Engineer: What is the target, and where is the site?

Analyst: It is a protein from a Chloroflexota bacterium that contains a winged helix type 3 domain of the translation elongation factor SelB. The site spans several helices and neighbouring loops.

Engineer: The target sequence is: MDPPHRRLAERRLVAALRRLHRRDPLRAEVRTDAVLRELRADPGERLPAGHRGGGSLRPLSDADLLAIVDALVASGRLLRRGHRVRLPEHEPIILDSEMRARVDRLLSGLRDAGAETPRVEGVAARLGIPPGVVTQLRGAGELVQVGEGIDYPRDVLNGLLSRMAEIATGGPLTITRVRDVLRTSRRHAEALLAYRRAQGRKRDRVGVR

Our starting minibinder is: MSEDEVYRRALRELRRVARAAGAGSEEQIRAQARYLLQLYRVFRRRGLDPDDERFWRRQMRAQLEEFRRYLAAQ

Backbone model:
């Protein structure tokens, strides 16, 4: 793809995502396939057909567009988590300073609890945090729900998964070993193991051929 | 729509959800209604059109569904 056509496609992808963010401002991230659908639905997204710039022109394939998405992510113009993307300037959580402070107390309390976190809904209720805010935190990735009523701050979860990977090098990764090493409950250990298995399945699905 | 109307409409809809669920304290309902009013103010400040009934109704419906799920999980 020549540089002018690539820059046009990049601008239209960004514009499509911006429209999706404006349509659903509390949606932290948008599925990549939804961005492609939004782009193709826009009457202005078609590239010119004809003989300008040399060679035959063809409509951009999904593969072409995904390659452009990859380039936008690599340059920091898009942020990607799995199959979802957002614009860097999109603020997925709409909070005033007082609510931000309450959210910070929630996250701090969950960090202090380590691997055995209290139910997030109960803590949020005590701090006066509405459920819509908890949902926004999960959508933005500040909280990760690994089971019913079991959430971890992203950084805590990443640390727990790293420790579980270390445990796995020394033998089978069992509920008992996870409970003992992470100093958590059976319920939390089961949720963490289920979450880890689900993440492995996602990686395998992409690589299965 | 005025801020008072936004708040009163939110209260009516949230109370309807709470009655159907057989759950939800008045404190929880009012906290969620104040959050909806805060969203209205932020959307207006960011140049979104929260007075566009299609846009605002979509946002409201999403928040009512979140509240319903929250009550069911208690």
């Amino acid at each position: 793809m020549d540089p002018p056509h690539r820059r046009l496609a990049e601008r239209r992808l960004v514009a499509a995502l911006r429209r999706l963010h404006r349509r659903d401002p509390l949606r932290a991230e948008v599925r990549t396939d939804a961005v492609l659908r939004e782009l193709r639905a826009d009457p202005g997204e078609r590239l010119p057909a004809g003989h300008r710039g040399g060679g035959s022109l063809r409509p951009l394939s999904d593969a072409d567009l995904l390659a452009i998405v990859d380039a936008l992510v690599a340059s920091g113009r898009l942020l990607r988590r799995g199959h979802r993307v957002r614009l860097p300037e999109h603020e997925p959580i709409i909070l005033d300073s007082e609510m931000r402070a309450r959210v910070d107390r929630l996250l701090s309390g969950l960090r202090d609890a380590g691997a055995e976190t209290p139910r997030v809904e109960g803590v949020a209720a005590r701090l006066g945090i509405p459920p819509g805010v908890v949902t926004q935190l999960r959508g933005a990735g500040e909280l990760v729900q690994v089971g019913e009523g079991i959430d971890y701050p992203r950084d805590v979860l990443n640390g727990l998964l790293s420790r579980m990977a270390e445990i796995a090098t020394g033998g089978p990764l069992t509920i008992t070993r996870v409970r003992d090493v992470l100093r958590t409950s059976r319920r939390h250990a089961e949720a963490l193991l289920a979450y880890r298995r689900a993440q492995g399945r996602k990686r395998d699905r992409v690589g299965v051929r | 729509m005025s801020e008072d109307e936004v708040y009163r409409r939110a209260l009516r809809e949230l109370r309807r959800v709470a009655r159907a669920a057989g759950a939800g304290s008045e404190e929880q309902i009012r906290a969620q209604a104040r959050y909806l009013l805060q969203l209205y103010r932020v959307f207006r400040r960011r140049g979104l059109d929260p007075d566009d009934e299609r846009f605002w109704r979509r946002q409201m419906r999403a928040q009512l569904e979140e509240f319903r799920r929250y009550l069911a999980a208690q």

Analyst: That binder has no reliably predicted placement on the target. All structures and outcomes here come from computation, not from experiment.

Engineer: What do the binder mutations Tyr35Phe, Pro50Val and Gln63Ile do?

Analyst: Predicted affinity is much higher, making this candidate the working design. Phe35, in helix 2, lies against the target's Pro130, Gly132, Val133 and Gln136. Ile63, in helix 3, meets the target's Leu26, while Val50 sits in a loop without lasting contact. Removing polar groups plausibly suits these largely nonpolar patches, though no single mutation can take the credit.

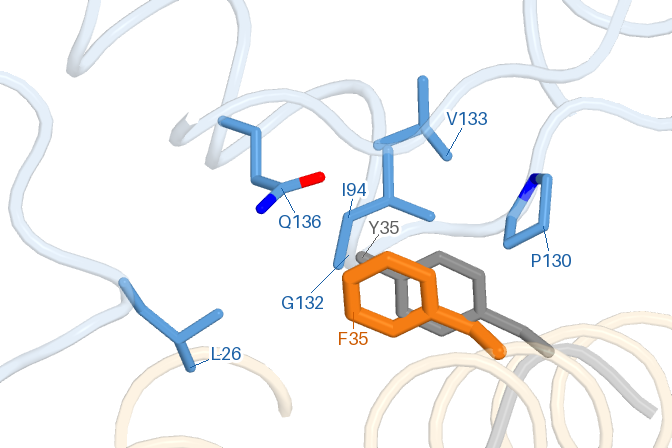
Tyr35Phe, with the old side chain gray, the new one orange and target residues blue, including Pro130, Gly132, Val133 and Gln136. Dashes in these pictures mark polar contacts in a single prediction; the text goes by what most predictions agree on, which may be fewer bonds.

Engineer: What about Tyr70Val in helix 3?

Analyst: Predicted affinity is far lower, so Tyr70 stays. Its ring rests on the target's Glu121, Pro131 and Val134, and it hydrogen bonds to the Glu121 backbone. With valine, the binder cannot be placed reliably, probably because the short side chain lacks that reach.

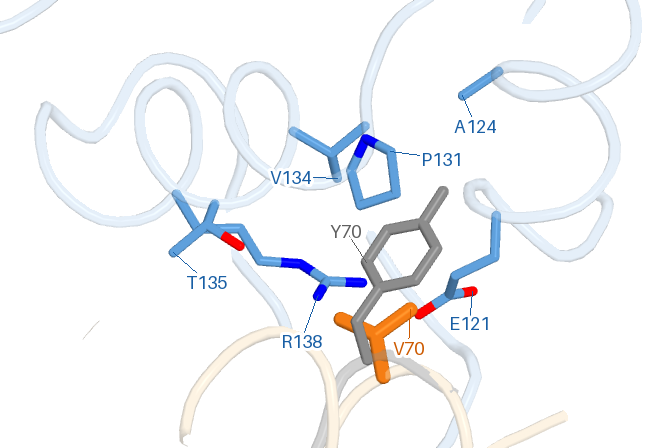
Tyr70Val laid onto the earlier pose, near target Glu121, Pro131 and Val134.

Engineer: And Ser2Thr, Gln28Phe and Gln59Ile?

Analyst: They raise predicted affinity and enter the working design. In helix 2, Gln28 only grazes the target, whereas Phe28 covers its Ala125, Gly128, Ile129 and Pro131. In helix 3, Ile59 gives up glutamine's hydrogen bond to the target's Arg23 backbone but adds Leu26 to an existing Pro25 contact. Position 2 stays off the interface. Added nonpolar contact may help, but the binder also shifts, and its Glu27 forms a salt bridge with the target's Arg102.

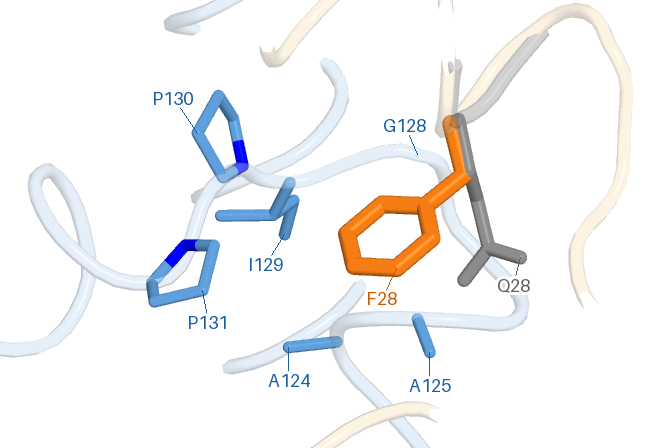
Gln28Phe, with the old binder laid onto the new pose, near target Ala125, Gly128, Ile129 and Pro131.

Engineer: How do Gln38Val and Ile59Glu fare?

Analyst: This candidate has much lower predicted affinity and is dropped. Gln38, in helix 2, touches the target's Ile93 and hydrogen bonds to the Ile94 backbone, which valine's side chain cannot do. Glu59 would bring charge to the target's nonpolar Pro25 and Leu26. Either could explain why the model finds no dependable binding position.

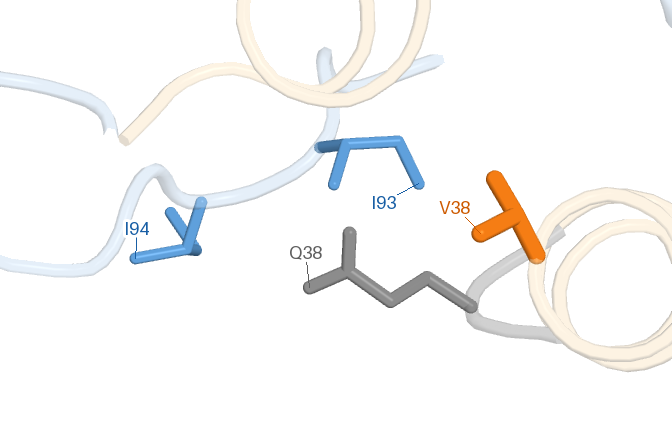
Gln38Val laid onto the earlier pose, beside target Ile93 and Ile94.

Engineer: Suppose we make Phe35Met, Leu48Ile and Phe67Trp.

Analyst: Predicted affinity falls steeply, and none is kept. In the working design, Phe35 contacts the target's Ile93, Pro130, Gly132 and Val133, the loop residue Leu48 leans on its Arg22 and Pro25, and Phe67, in helix 3, skims its Pro131. The candidate's placement is uncertain. All the replacements are hydrophobic, so shape probably matters somewhere among them.

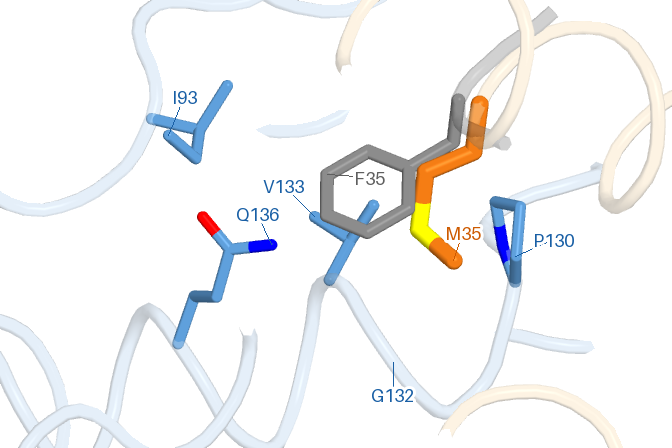
Phe35Met near target Ile93, Pro130, Gly132 and Val133.

Engineer: What happens with Ile59Gln and Gln74Arg?

Analyst: The pair gives far lower predicted affinity and is set aside. Gln59 keeps the target's Pro25 but loses Leu26. At the binder's C-terminus, Arg74 only brushes the target's Ala125, where glutamine sits snugly. Thinner contact at either spot may contribute.

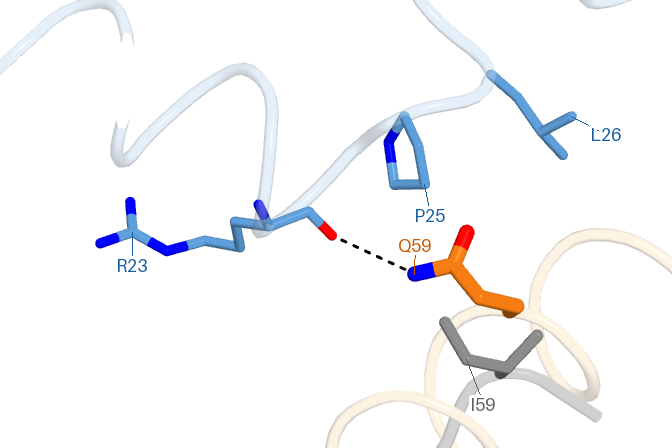
Ile59Gln near target Arg23, Pro25 and Leu26.

Engineer: And Gly47Pro, Ile59Thr and Ala62Ile?

Analyst: Predicted affinity drops sharply, leaving the working design unchanged. Thr59 loses steady contact with the target's Pro25 and Leu26, although Ile62, also in helix 3, meets Leu26 more fully than alanine does. Loop position 47 skims the target's Arg22 either way, but proline may strain the turn. The binder's Gln38 and Arg46 also lose hydrogen bonds, so the disturbance seems widespread.

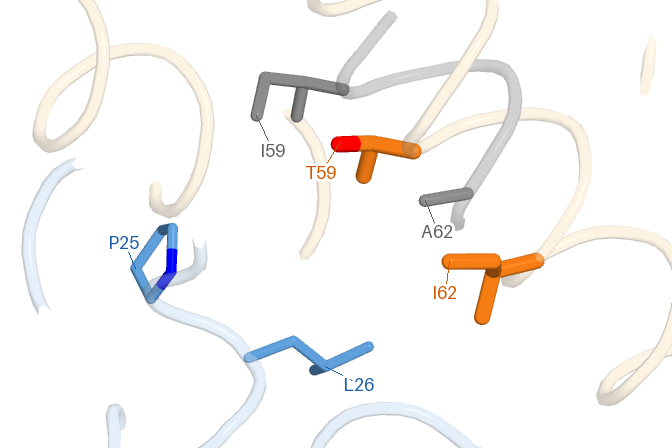
Ile59Thr and Ala62Ile beside target Pro25 and Leu26.

Engineer: What comes of Ala73Lys and Gln74Met?

Analyst: Much lower predicted affinity, so neither stays. Lys73, at the end of helix 3, retains alanine's contact with the target's Glu121 but brings positive charge close to its Arg119. Met74 has only a faint contact with the target's Ala125. Repulsion and looser packing are both plausible causes.

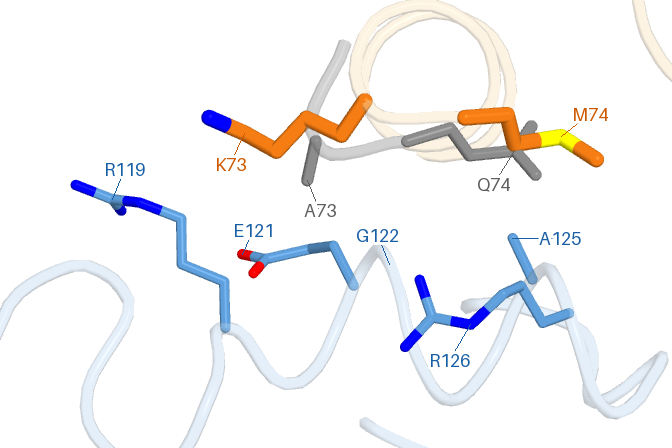
Ala73Lys and Gln74Met near target Arg119, Glu121 and Ala125.

Engineer: How about Ala31Ile in helix 2?

Analyst: Alone, it lowers predicted affinity greatly, so alanine remains. Both side chains touch the target's Pro130, but with isoleucine the binder's Glu27, Phe28 and Ile59 lose packing against the target's Arg102, Pro131 and Leu26, respectively. I infer that the extra bulk keeps the helix from seating closely.

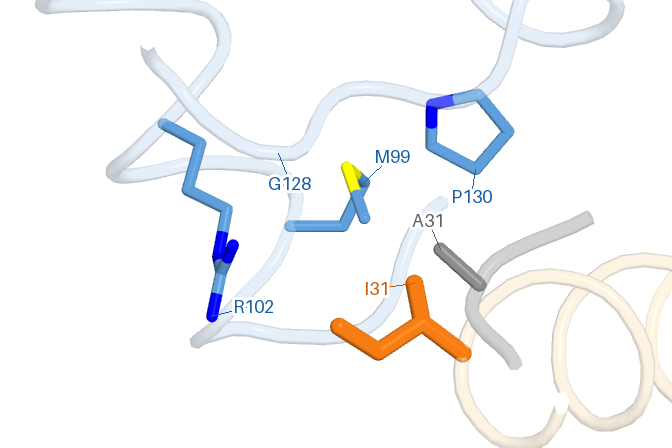
Ala31Ile near target Met99, Arg102, Gly128 and Pro130.

Engineer: What do Phe43Tyr and Arg46Tyr do in helix 2?

Analyst: Predicted affinity is far lower, and both are discarded. Tyr43 keeps the target's Pro25 but loses Leu26. Tyr46 touches the target's His21, Glu89 and His90, yet lacks arginine's hydrogen bonds to His90 and the Glu91 backbone. That acidic loop may prefer a long, positively charged donor, though the hydroxyl added at 43 could also be responsible.

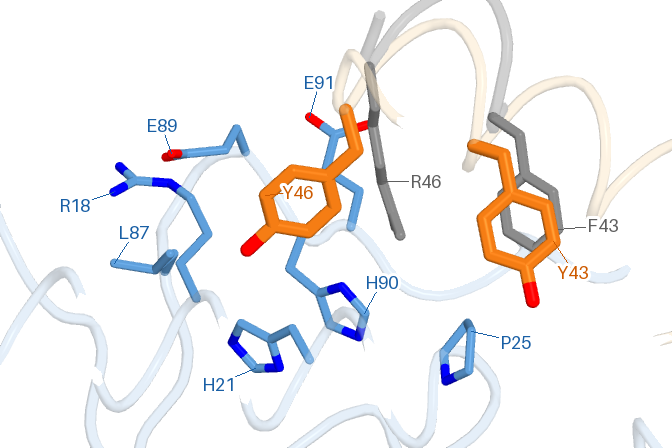
Arg46Tyr and Phe43Tyr near target His21, Pro25, Glu89, His90 and Glu91.

Engineer: And Phe28Ile, Arg58Gln and Ala73Val?

Analyst: This candidate's predicted affinity is lower, so it is not adopted. Ile28 touches the target's Gly128 and Pro130, a different footprint from phenylalanine's. Gln58, in helix 3, loses arginine's hydrogen bond to the target's Arg23 backbone, perhaps because it is shorter. Val73 preserves the contact with the target's Glu121. The separate effects are unresolved.

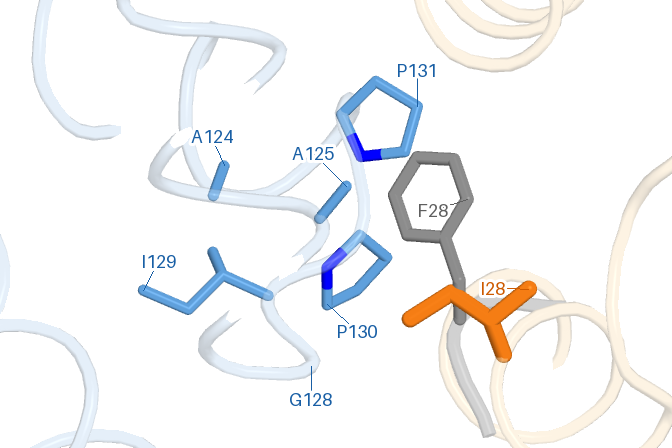
Phe28Ile near target Ala125, Gly128, Pro130 and Pro131.

Engineer: What about Arg46His, Phe67Met and Gln74Trp?

Analyst: They reduce predicted affinity, and the working design stands. Met67 sits more firmly on the target's Pro131, and Trp74 maintains contact with its Ala125. His46 touches the target's Glu89 and Glu91 but, like tyrosine, loses arginine's hydrogen bonds. That points toward those bonds mattering, without isolating them.

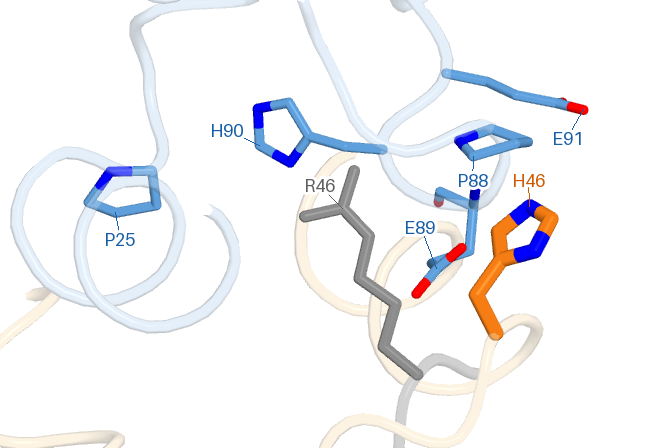
Arg46His near target Glu89, His90 and Glu91.

Engineer: How does Phe28Gln with Tyr70Ala compare?

Analyst: Predicted affinity is much lower, so the pair is dropped. Gln28 merely grazes the target's Ala125. Ala70 keeps the target's Pro131 but loses Glu121, Ala124 and Val134, and the salt bridge from binder Glu27 to target Arg102 disappears. Since Tyr70Val alone is so costly, I suspect the missing tyrosine, though this pair cannot settle it.

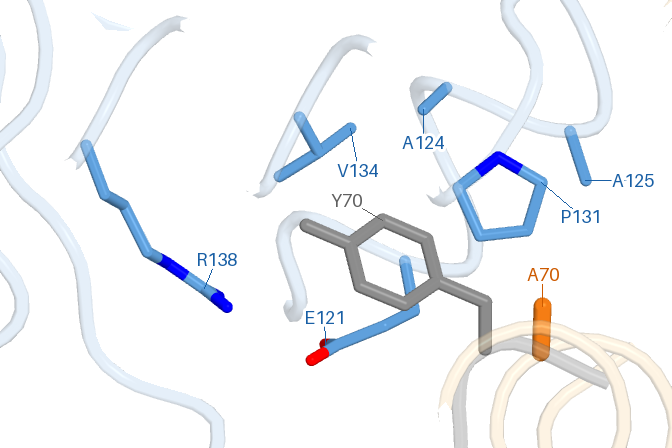
Tyr70Ala near target Glu121, Ala124, Pro131 and Val134.

Engineer: What does Glu27Val do in helix 2?

Analyst: Predicted affinity is higher, and Val27 joins the working design. Glutamate forms a salt bridge with the target's Arg102 but also sits near its negatively charged Glu98. Valine only brushes the target's Arg102, Leu127 and Gly128. Relieving the repulsion may be worth more than the salt bridge.

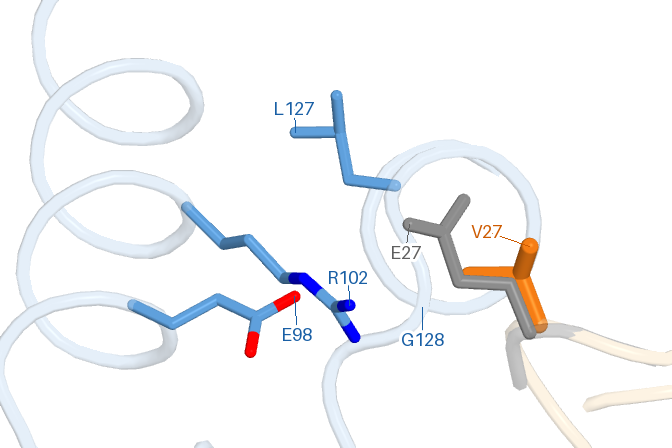
Glu27Val near target Glu98, Arg102, Leu127 and Gly128.

Engineer: And Leu14Ala with Phe28Gln?

Analyst: Predicted affinity rises, so both are carried forward. Position 14, in helix 1, has no lasting target contact before or after, and Gln28 trades the ring's broad coverage for a light touch on the target's Ala125. These local contacts do not explain the gain. Elsewhere, binder Arg34 gains a salt bridge to target Asp96, while binder Phe35 and Gln38 leave target Ile93 and pick up Gln136 and Ile94, respectively. Helix 2 may be settling differently, and Phe28 is evidently dispensable here.

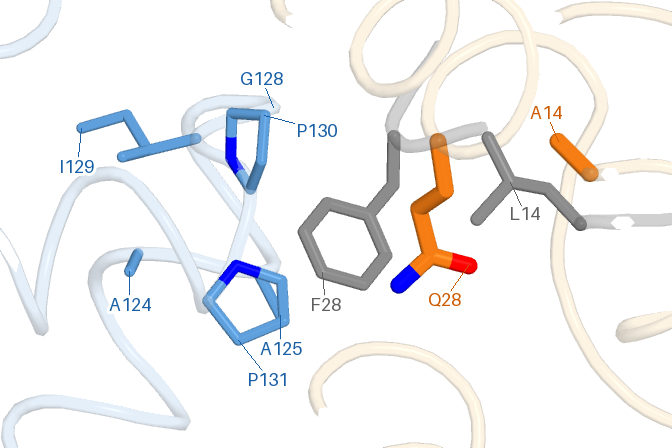
Phe28Gln and Leu14Ala, with target Ala125, Gly128, Ile129 and Pro131.

Engineer: What happens with Val27Ser and Gly47Tyr?

Analyst: There is a large fall in predicted affinity, and neither is kept. Val27 only skims the target's Gly128, whereas Gly47 makes a backbone hydrogen bond to its Arg22. The candidate has no trustworthy placement. Tyrosine may disrupt a turn that suits glycine, but the serine could contribute too.

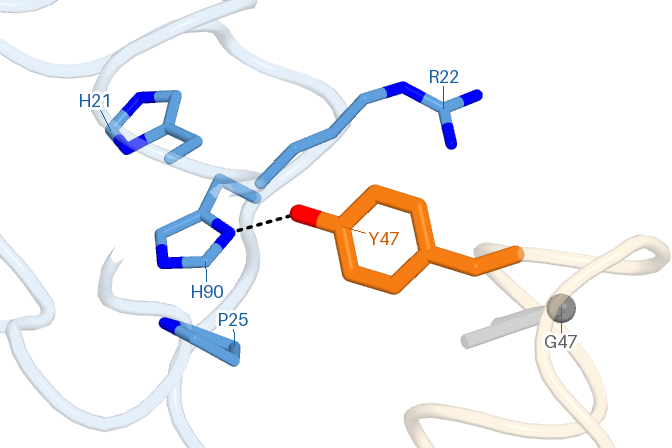
Gly47Tyr near target His21, Arg22, Pro25 and His90.

Engineer: Which design is best overall?

Analyst: The one carrying Ser2Thr, Leu14Ala, Glu27Val, Tyr35Phe, Pro50Val, Gln59Ile and Gln63Ile, with position 28 back to glutamine. Its interface is modelled confidently, and its predicted affinity is far higher than the starting binder's.

Its sequence is: MTEDEVYRRALREARRVARAAGAGSEVQIRAQARFLLQLYRVFRRRGLDVDDERFWRRIMRAILEEFRRYLAAQ

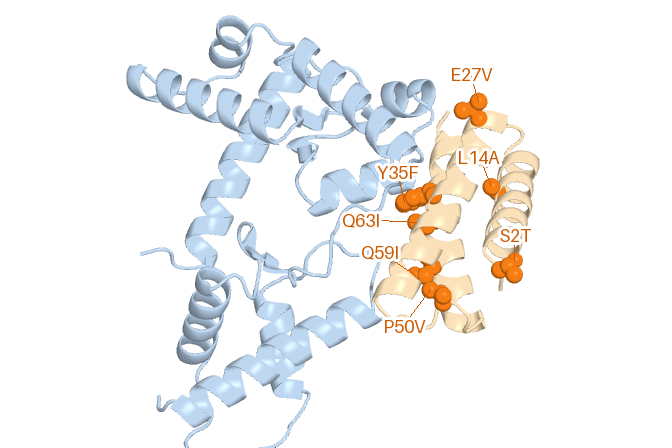
The whole final complex, with the target pale blue, the binder pale orange and side chains that differ from the start as orange spheres.

Engineer: So what does this target want from a binder?

Analyst: The predictions favor nonpolar coverage of two patches by helices 2 and 3 and the loop between them. Around the target's Pro25 and Leu26, that comes from the binder's Leu39, Phe43, Leu48, Phe55, Ile59 and Ile63. From the target's Ala125 to Gln136, it comes from a small Ala31 and aromatic rings at Phe35 and Tyr70. The binder's Gln38 and Val42 also rest against the target's Ile94.

Polar contacts complete the modelled interface. The binder's Arg34 pairs with target Asp96 and Glu98, Arg46 bonds to His90 and the Glu91 backbone, Gly47 to Arg22, Arg58 to the Arg23 backbone, and Glu66 to Thr135.

Single mutations argue for valine over glutamate at binder position 27, and against enlarging Ala31 or shrinking Tyr70. More tentatively, since the evidence comes from combined mutations, the predictions favor avoiding polar residues at 59, positive charge at 73, and replacements for Gly47 or Arg46.